# Mutating a minibinder against an NlpC/P60 domain-containing protein

The target was an NlpC/P60 domain-containing protein.

Target sequence: MTARDSRLHAFRPDLADARLQGEVTAERFVAGRPARISASVADVRKAPRPDSGLNTQLLFGDEVVVFEETEGFAWLQAERDGYVGYVSSGDLAPRGAEPTHVVTALRSFVYPGPDMKSPRNGQLSIGSQVTVTGFAETRGTRYGLLPSGEAVVLQHLAPLGAKSDDFVAVAERLIDTPYLWGGFSAFGIDCSGLVQLSMRMTGRKVLRDSDMQEASLGTPVDAGAEFSQLRRGDLVFWKGHVAIMTDGENMIHANGHTMTVAREGLRQAIDRIGYLYGGPTSFRRP

Starting binder: GTEEARRRHEFDVQFSQLISIAKEAKANGDLETLKRAVAEAREAIEKYKDVIYAELAYKVVDKVES

Modelled complex:
């Protein structure tokens, strides 16, 4: 009998997802309620408190299933990657019309109407999903109109289903994004979040944490003598860290040294971070 | 992440900054700043030695000081 990872299966001693009945022990089982993220970026925490540690984040338009909502927090599971945790109830809304577009710019703004000279109402990260119900043009700039009448610059969007051909190019666009432990947006991101978000833009489903990615993402690669067999798109794992090769010698990662997404030579990185992580534990080709 | 991973991140930020300060001080001939940064870096290693490879971290400090 294999222990279930509570980061990916919704169960507690008192409450569990009904789909786990017969597989875990809990006092109650519930089917859960569908919801959608309505905040720009929603924090997913280990406990139902605002000072609890950040495990991951969800983006505007992400879909979830809520199993319990108590004292301002929802215990839920994200539908895209299965991640379980606590999200502020204020970050949720009922699911309305289906999303039609994805944000492909790194960052974009939400305006009260189709006019970039208006004060902004909010912002969106790359990977967010919106429902565009109409279009408008003001002074040569085209906008997608949201159900609320708010507007997003249309050039910052693509139809849902559009996919980048190269996740490494997406990761390279995120250079200088600040490091955020548990972060998953163009406003702040961590090492495994960079892998997950960049691959999201290619249409690929990727698990959230680096240990999950090391266990499941792509196929093992023998790096060869002096790492000669590595190429653009290969992943390098350490215990608790991951990087993306940008070519045969160089990599990109979100890291604590620069506190940003940054480029670094692979051998330079191995020498620099050995005191933190030891040597690489594996190499994988997505 | 785990509490171990969180503490490792705290060390990474703190230690990297101290090493950068020490390298700059050495290049500028600022011996007082170099001594202080090196001492603080060694103190950080001791505080976090349960979540890092302390022997390797000490080698980094020794190289900068020499």
């Amino acid at each position: 009998m294999t222990a279930r990872d509570s980061r990916l299966h919704a169960f507690r001693p008192d409450l569990a997802d009904a789909r786990l009945q017969g597989e875990v022990t809990a006092e109650r089982f519930v089917a859960g309620r569908p919801a959608r993220i309505s905040a720009s970026v929603a924090d997913v925490r280990k406990a139902p408190r605002p000072d609890s540690g950040l495990n991951t984040q969800l983006l505007f338009g992400d879909e979830v299933v809520v199993f319990e909502e108590t004292e301002g927090f929802a215990w839920l599971q994200a539908e895209r990657d299965g991640y379980v945790g606590y999200v502020s109830s204020g970050d949720l809304a009922p699911r309305g019309a289906e999303p039609t577009h994805v944000v492909t710019a790194l960052r974009s703004f939400v305006y009260p109407g189709p006019d970039m000279k208006s004060p902004r109402n909010g912002q969106l990260s790359i990977g967010s999903q919106v429902t565009v119900t109409g279009f408008a043009e003001t002074r040569g700039t085209r906008y997608g109109l949201l159900p609320s009448g708010e507007a997003v610059v249309l050039q910052h969007l693509a139809p849902l289903g559009a996919k980048s051909d190269d996740f490494v190019a997406v990761a390279e666009r995120l250079i200088d994004t600040p490091y955020l432990w548990g972060g998953f947006s163009a406003f702040g991101i961590d090492c495994s979040g960079l892998v997950q978000l960049s691959m999201r833009m290619t249409g690929r489903k990727v698990l959230r944490d680096s240990d999950m990615q090391e266990a499941s993402l792509g196929t093992p690669v023998d790096a060869g003598a002096e790492f000669s067999q590595l190429r653009r798109g290969d992943l390098v794992f350490w215990k608790g860290h991951v990087a993306i090769m940008t070519d045969g010698e160089n990599m990109i990662h979100a890291n604590g040294h620069t506190m940003t997404v940054a480029r670094e030579g692979l051998r330079q990185a191995i020498d620099r971070i050995g005191y933190l992580y030891g040597g690489p534990t594996s190499f994988r080709r997505p | 992440g785990t509490e171990e991973a969180r503490r490792r991140h705290e060390f990474d930020v703190q230690f990297s900054q101290l090493i950068s300060i020490a390298k700059e001080a050495k290049a500028n001939g600022d011996l007082e700043t170099l001594k202080r940064a090196v001492a603080e870096a060694r103190e950080a290693i001791e505080k976090y030695k349960d979540v890092i490879y302390a022997e390797l971290a000490y080698k980094v400090v020794d190289k900068v000081e020499s």

All structures and binding changes here were predicted by a computational model, and none was measured.

## Variant 1: Y53W

The first mutation replaced Tyr53, in a binder loop, with the larger tryptophan. The starting design had no reliable placement on the target, so the tyrosine had no assignable partners.

According to the prediction, Y53W made the binder worse at holding the target. The variant could not be placed reliably either, leaving no contacts to explain the loss. The starting design remained the parent, meaning the best design so far and the base for the next mutation.

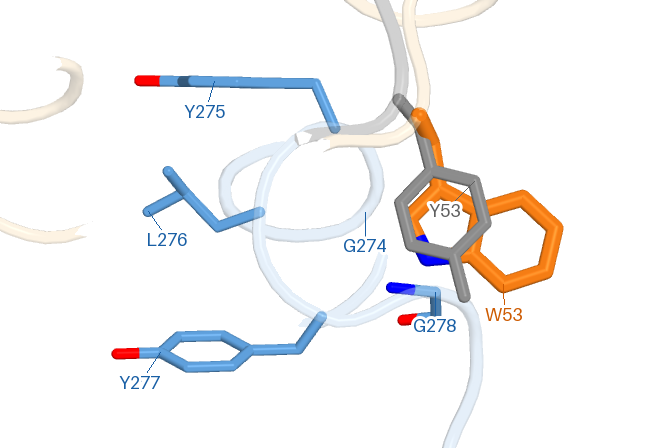
Y53W with target residues Gly274 to Gly278, showing the old side chain in gray, the new one in orange and the target's residues in blue. Here and below, any dashes link polar atoms that lie close in one sampled model; the discussion ignores those that don't recur across predictions.

## Variant 2: R8Y

Arg8, in the binder's first helix, became tyrosine, trading a flexible, positively charged side chain for a neutral aromatic one. What the arginine touched was unknown.

For the R8Y variant, predicted binding deteriorated, and the pose stayed uncertain. Losing arginine's charge or reach may have mattered, though that is a guess from chemistry alone. The parent kept Arg8.

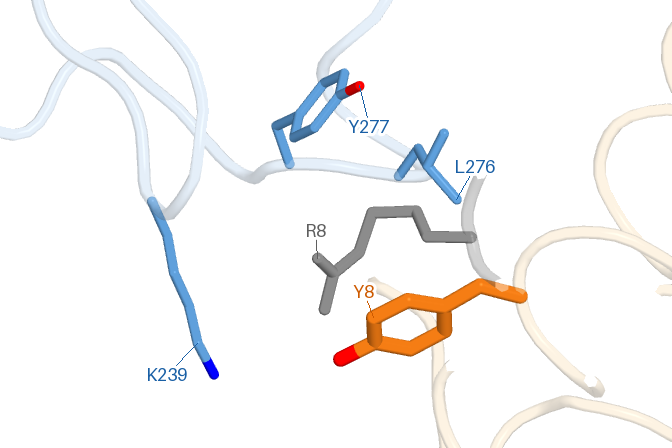
R8Y with target residues Lys239, Leu276 and Tyr277.

## Variant 3: V13S

Val13, another first-helix residue with no established contacts, was changed to the smaller, polar serine.

For V13S, computed binding held about steady. No dependable binding mode emerged, and the result suggested that valine's hydrophobic bulk mattered little in this background. The mutation was not carried forward.

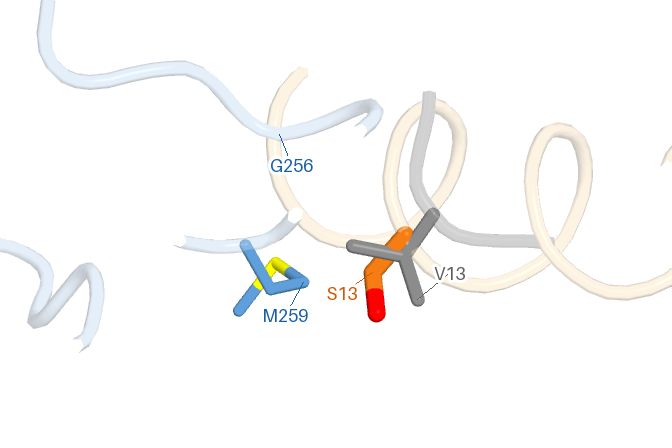
V13S with target residues Gly256 and Met259.

## Variant 4: Y53E

The binder's loop residue Tyr53, its partners still undefined, was this time replaced by negatively charged glutamate.

With Y53E, the binder was predicted to hold the target about as well as the parent did. Its placement remained unresolved. Since removing the ring was tolerated while enlarging it was not, added bulk may have been the trouble with tryptophan. Tyr53 stayed.

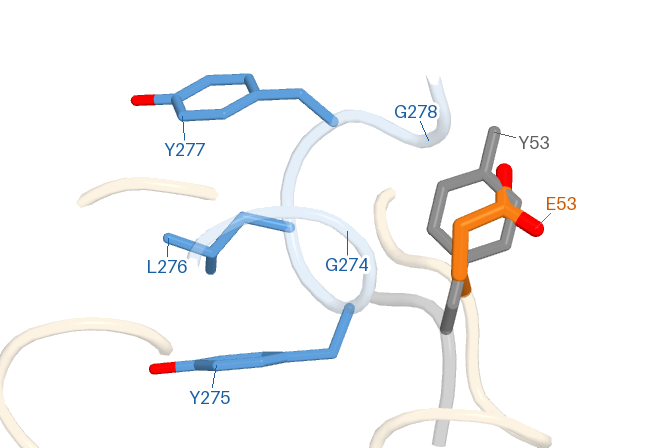
Y53E with target residues Gly274 to Gly278.

## Variant 5: R8H

Histidine, which is shorter and mostly uncharged at neutral pH, replaced Arg8 in the binder's first helix. The parent offered no trustworthy contacts for comparison.

The model indicated that R8H weakened the binder's hold on the target, again without a settled pose. Both ring-bearing replacements had now fared worse, consistent with a preference for a long, positively charged side chain here. The mutation was dropped.

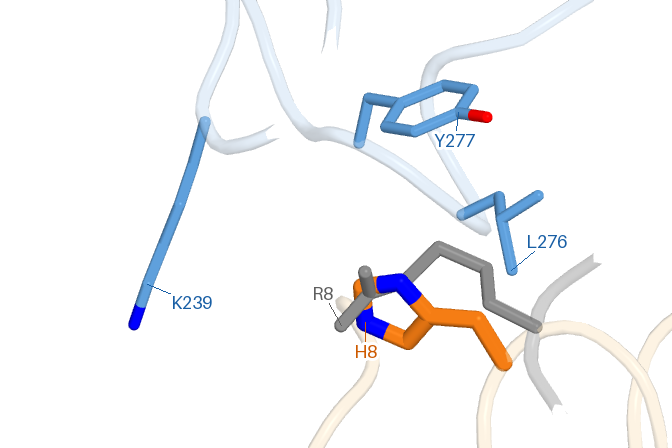
R8H with target residues Lys239, Leu276 and Tyr277.

## Variant 6: I52Y

Ile52, next to Tyr53 in the binder loop and likewise without known partners, went from a branched aliphatic side chain to tyrosine.

Binding of the I52Y variant was expected to deteriorate. Its position on the target was too uncertain to support a structural explanation, and the parent kept Ile52.

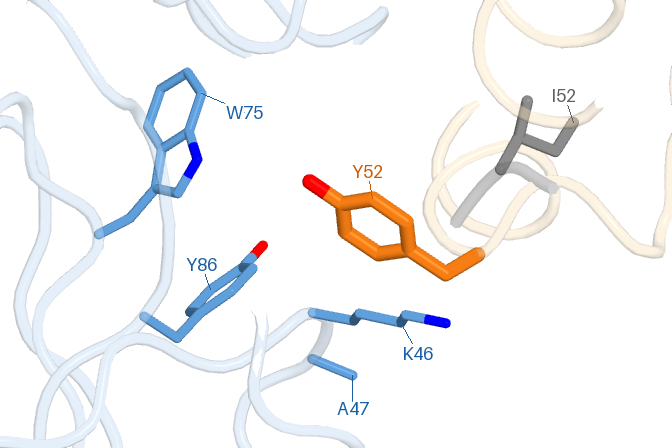
I52Y, with the parent overlaid on the variant's pose and target residues Lys46, Ala47, Trp75 and Tyr86 drawn.

## Variant 7: S16D

Ser16, in the binder's first helix, became aspartate, putting a carboxylate in place of a small hydroxyl group. No contacts could be assigned to the serine at this stage.

For S16D, modelled binding was lower, and there was still no credible pose. Aspartate is generally unfavorable in the middle of a helix and costly to bury, and either property could have contributed. Ser16 was retained.

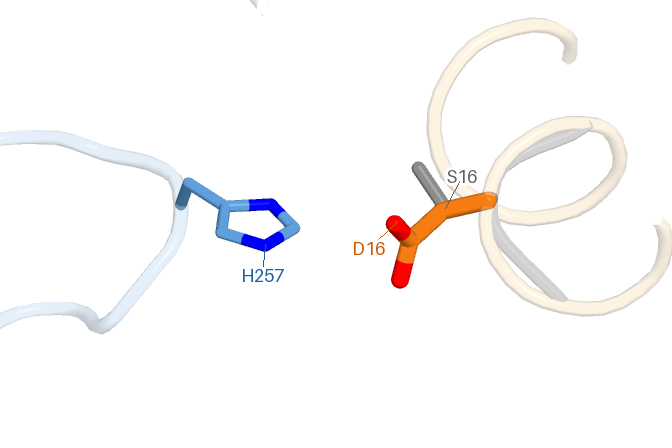
S16D, with the parent overlaid on the variant's pose and target residue His257 drawn.

## Variant 8: D12L

Asp12, a first-helix residue with undetermined contacts, was replaced by hydrophobic leucine.

With D12L, the binder was predicted to bind more loosely than the parent. It found no well-defined site. Leucine usually suits a helix better than aspartate does, so helix propensity alone was apparently not enough, and losing the charge may have hurt. The parent was unchanged.

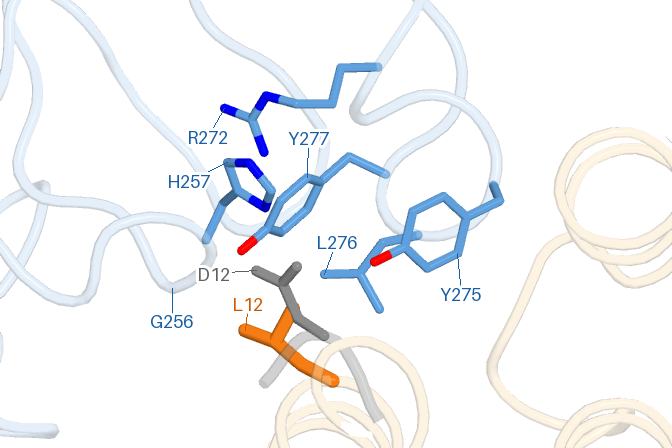
D12L with target residues Gly256, His257, Arg272 and Tyr275 to Tyr277.

## Variant 9: F15W

Phe15, in the binder's first helix, was enlarged to tryptophan. Its partners in the parent were unknown.

According to the prediction, F15W left the binder less able to hold the target. Neither design had a reliable pose, so contacts could not account for the difference. Phe15 stayed.

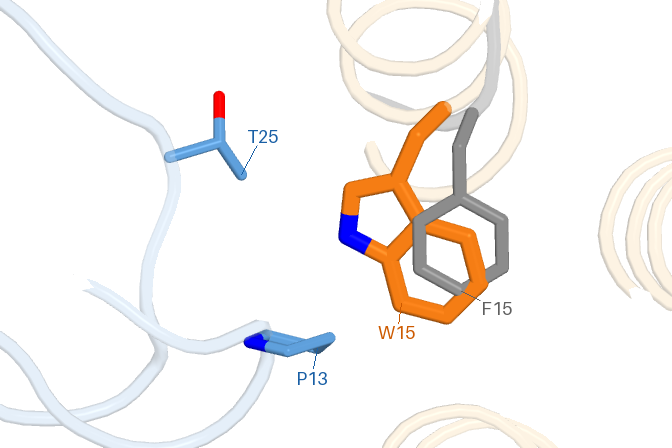
F15W, with the parent overlaid on the variant's pose and target residues Pro13 and Thr25 drawn.

## Variant 10: D12E

The binder's Asp12, with no assignable partners in the parent, became glutamate. This kept the negative charge on the first helix and lengthened the side chain by one methylene group.

For the D12E variant, predicted binding improved greatly, and the binder now took up a well-defined position. Glu12 formed a salt bridge with target Arg272, hydrogen-bonded to the backbone of target Gly256 and His257, and rested against Gly256 and Leu276.

The likely reason was charge combined with reach. Aspartate may have been too short to engage these groups together, while leucine had no carboxylate to offer them. D12E became the parent.

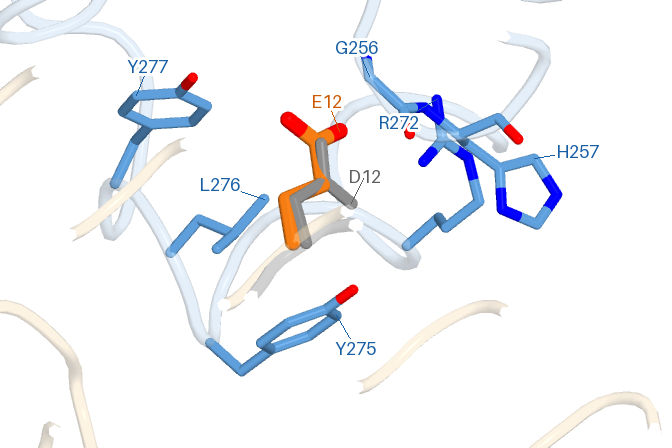
D12E with target residues Gly256, His257, Arg272 and Tyr275 to Tyr277.

## Variant 11: L56H

Leu56, in the binder's third helix, lay against target Gly274 and Tyr275. It was changed to the more polar histidine.

For L56H, computed binding was lower than for the D12E parent. His56 met the same target residues, but elsewhere binder Arg6 lost its packing against target Trp181, as did binder Phe11 against target Leu276. Histidine may have fitted this patch less well than leucine and shifted how the binder sat. The parent kept Leu56.

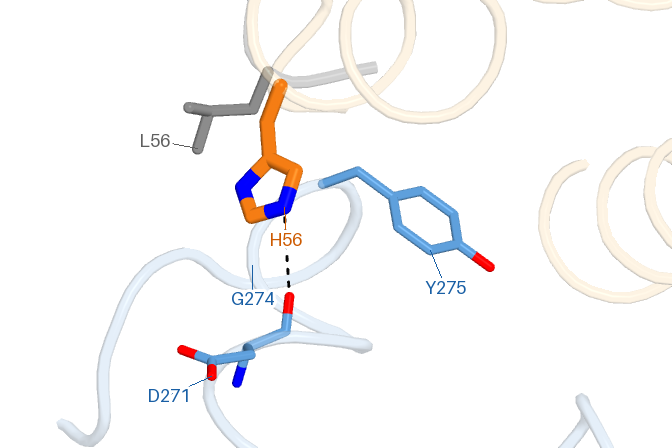
L56H with target residues Asp271, Gly274 and Tyr275.

## Variant 12: H9F

His9, in the binder's first helix, sat against the target's aromatic loop residues Tyr179 and Trp181. It was replaced by phenylalanine.

With H9F, the binder was predicted to bind more tightly. Phe9 kept those aromatic partners and also reached target Gly256 and Met259, although binder Phe11 lost its contact with target Leu276. A larger, nonpolar ring probably suited this mostly hydrophobic patch better than the imidazole did. D12E/H9F became the parent.

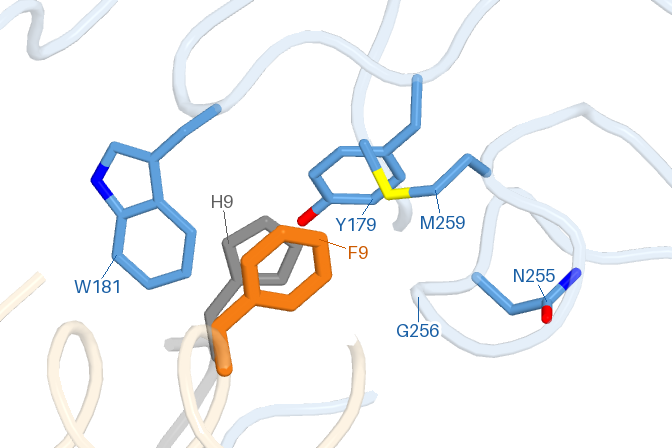
H9F with target residues Tyr179, Trp181, Asn255, Gly256 and Met259.

## Variant 13: R6Y

Arg6, early in the binder's first helix, only grazed target Trp181 in this parent. It was changed to tyrosine.

The model rated R6Y as leaving the binder about equally good at holding the target. Tyr6 did make fuller contact with Trp181, but perhaps that gain was small or was offset by the loss of arginine. The mutation was not kept.

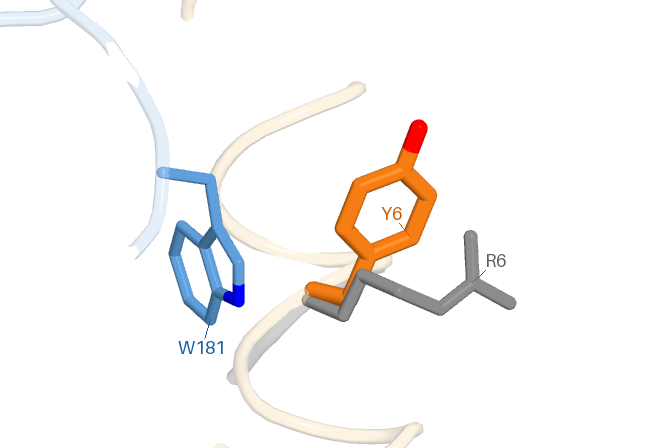
R6Y with target residue Trp181.

## Variant 14: V60I

Val60, in the binder's third helix, made only marginal contact with target Tyr275. It became isoleucine, which is similarly branched and one carbon larger.

For the V60I variant, predicted binding improved. Ile60 packed against Tyr275, suggesting that the extra carbon closed a small gap while keeping the surface nonpolar. The mutation was carried forward.

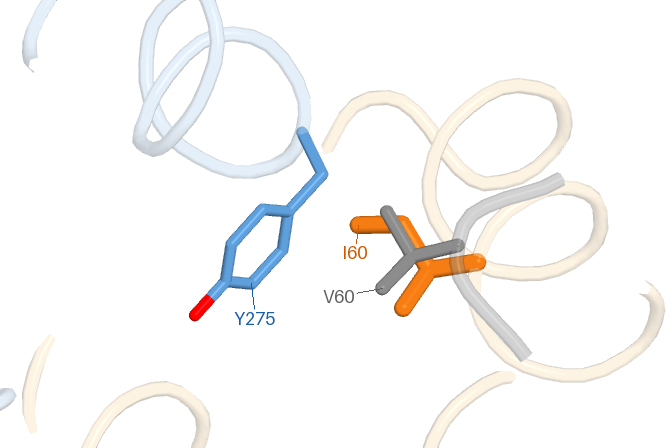
V60I with target residue Tyr275.

## The final design: H9F/D12E/V60I

The best design overall was H9F/D12E/V60I. It was predicted to bind far better than the starting design, and its interface was modelled with confidence.

Final sequence: GTEEARRRFEFEVQFSQLISIAKEAKANGDLETLKRAVAEAREAIEKYKDVIYAELAYKIVDKVES

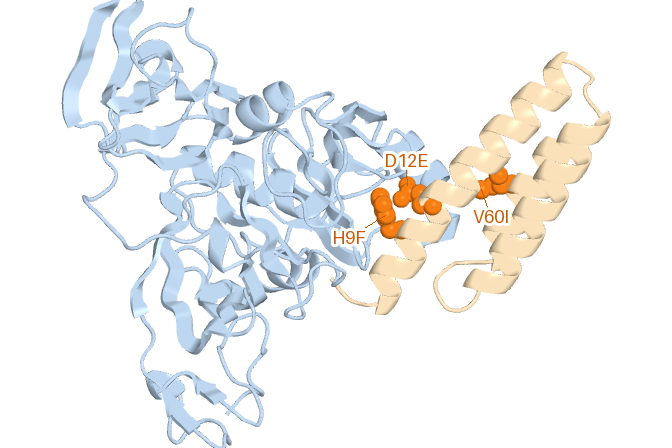
The final complex, with the target in pale blue, the binder in pale orange and the side chains changed by H9F/D12E/V60I as orange spheres.

## What this target wants from a binder

Above all, the predictions favored glutamate at binder position 12, where in the final model it paired with target Arg272 and hydrogen-bonded to the backbone of His257. They also favored a nonpolar aromatic ring at position 9, against target Tyr179, Trp181 and Met259.

Target Tyr275 was a hub for packing, contacted by binder Phe11, Phe15, Tyr53, Leu56, Ala57 and Ile60. Here the predictions preferred aliphatic side chains of sufficient size, with leucine over histidine at 56 and isoleucine over valine at 60.

Other hydrogen bonds linked binder Arg8 to the backbone of target Leu276, binder Ser16 to target His257, and the backbone of binder Tyr53 to that of target Tyr275. The predictions argued against tyrosine or histidine at 8, aspartate at 16, tryptophan at 15 or 53, and tyrosine at 52. Those mutations were tried before a reliable pose existed, so their effects on the final interface remained uncertain.

The clearest things to avoid were a shorter acid or a leucine at position 12, and histidine at the hydrophobic contacts made by positions 9 and 56. Extra contact alone was not always rewarded, as a ring at position 6 met target Trp181 without any clear gain in predicted binding.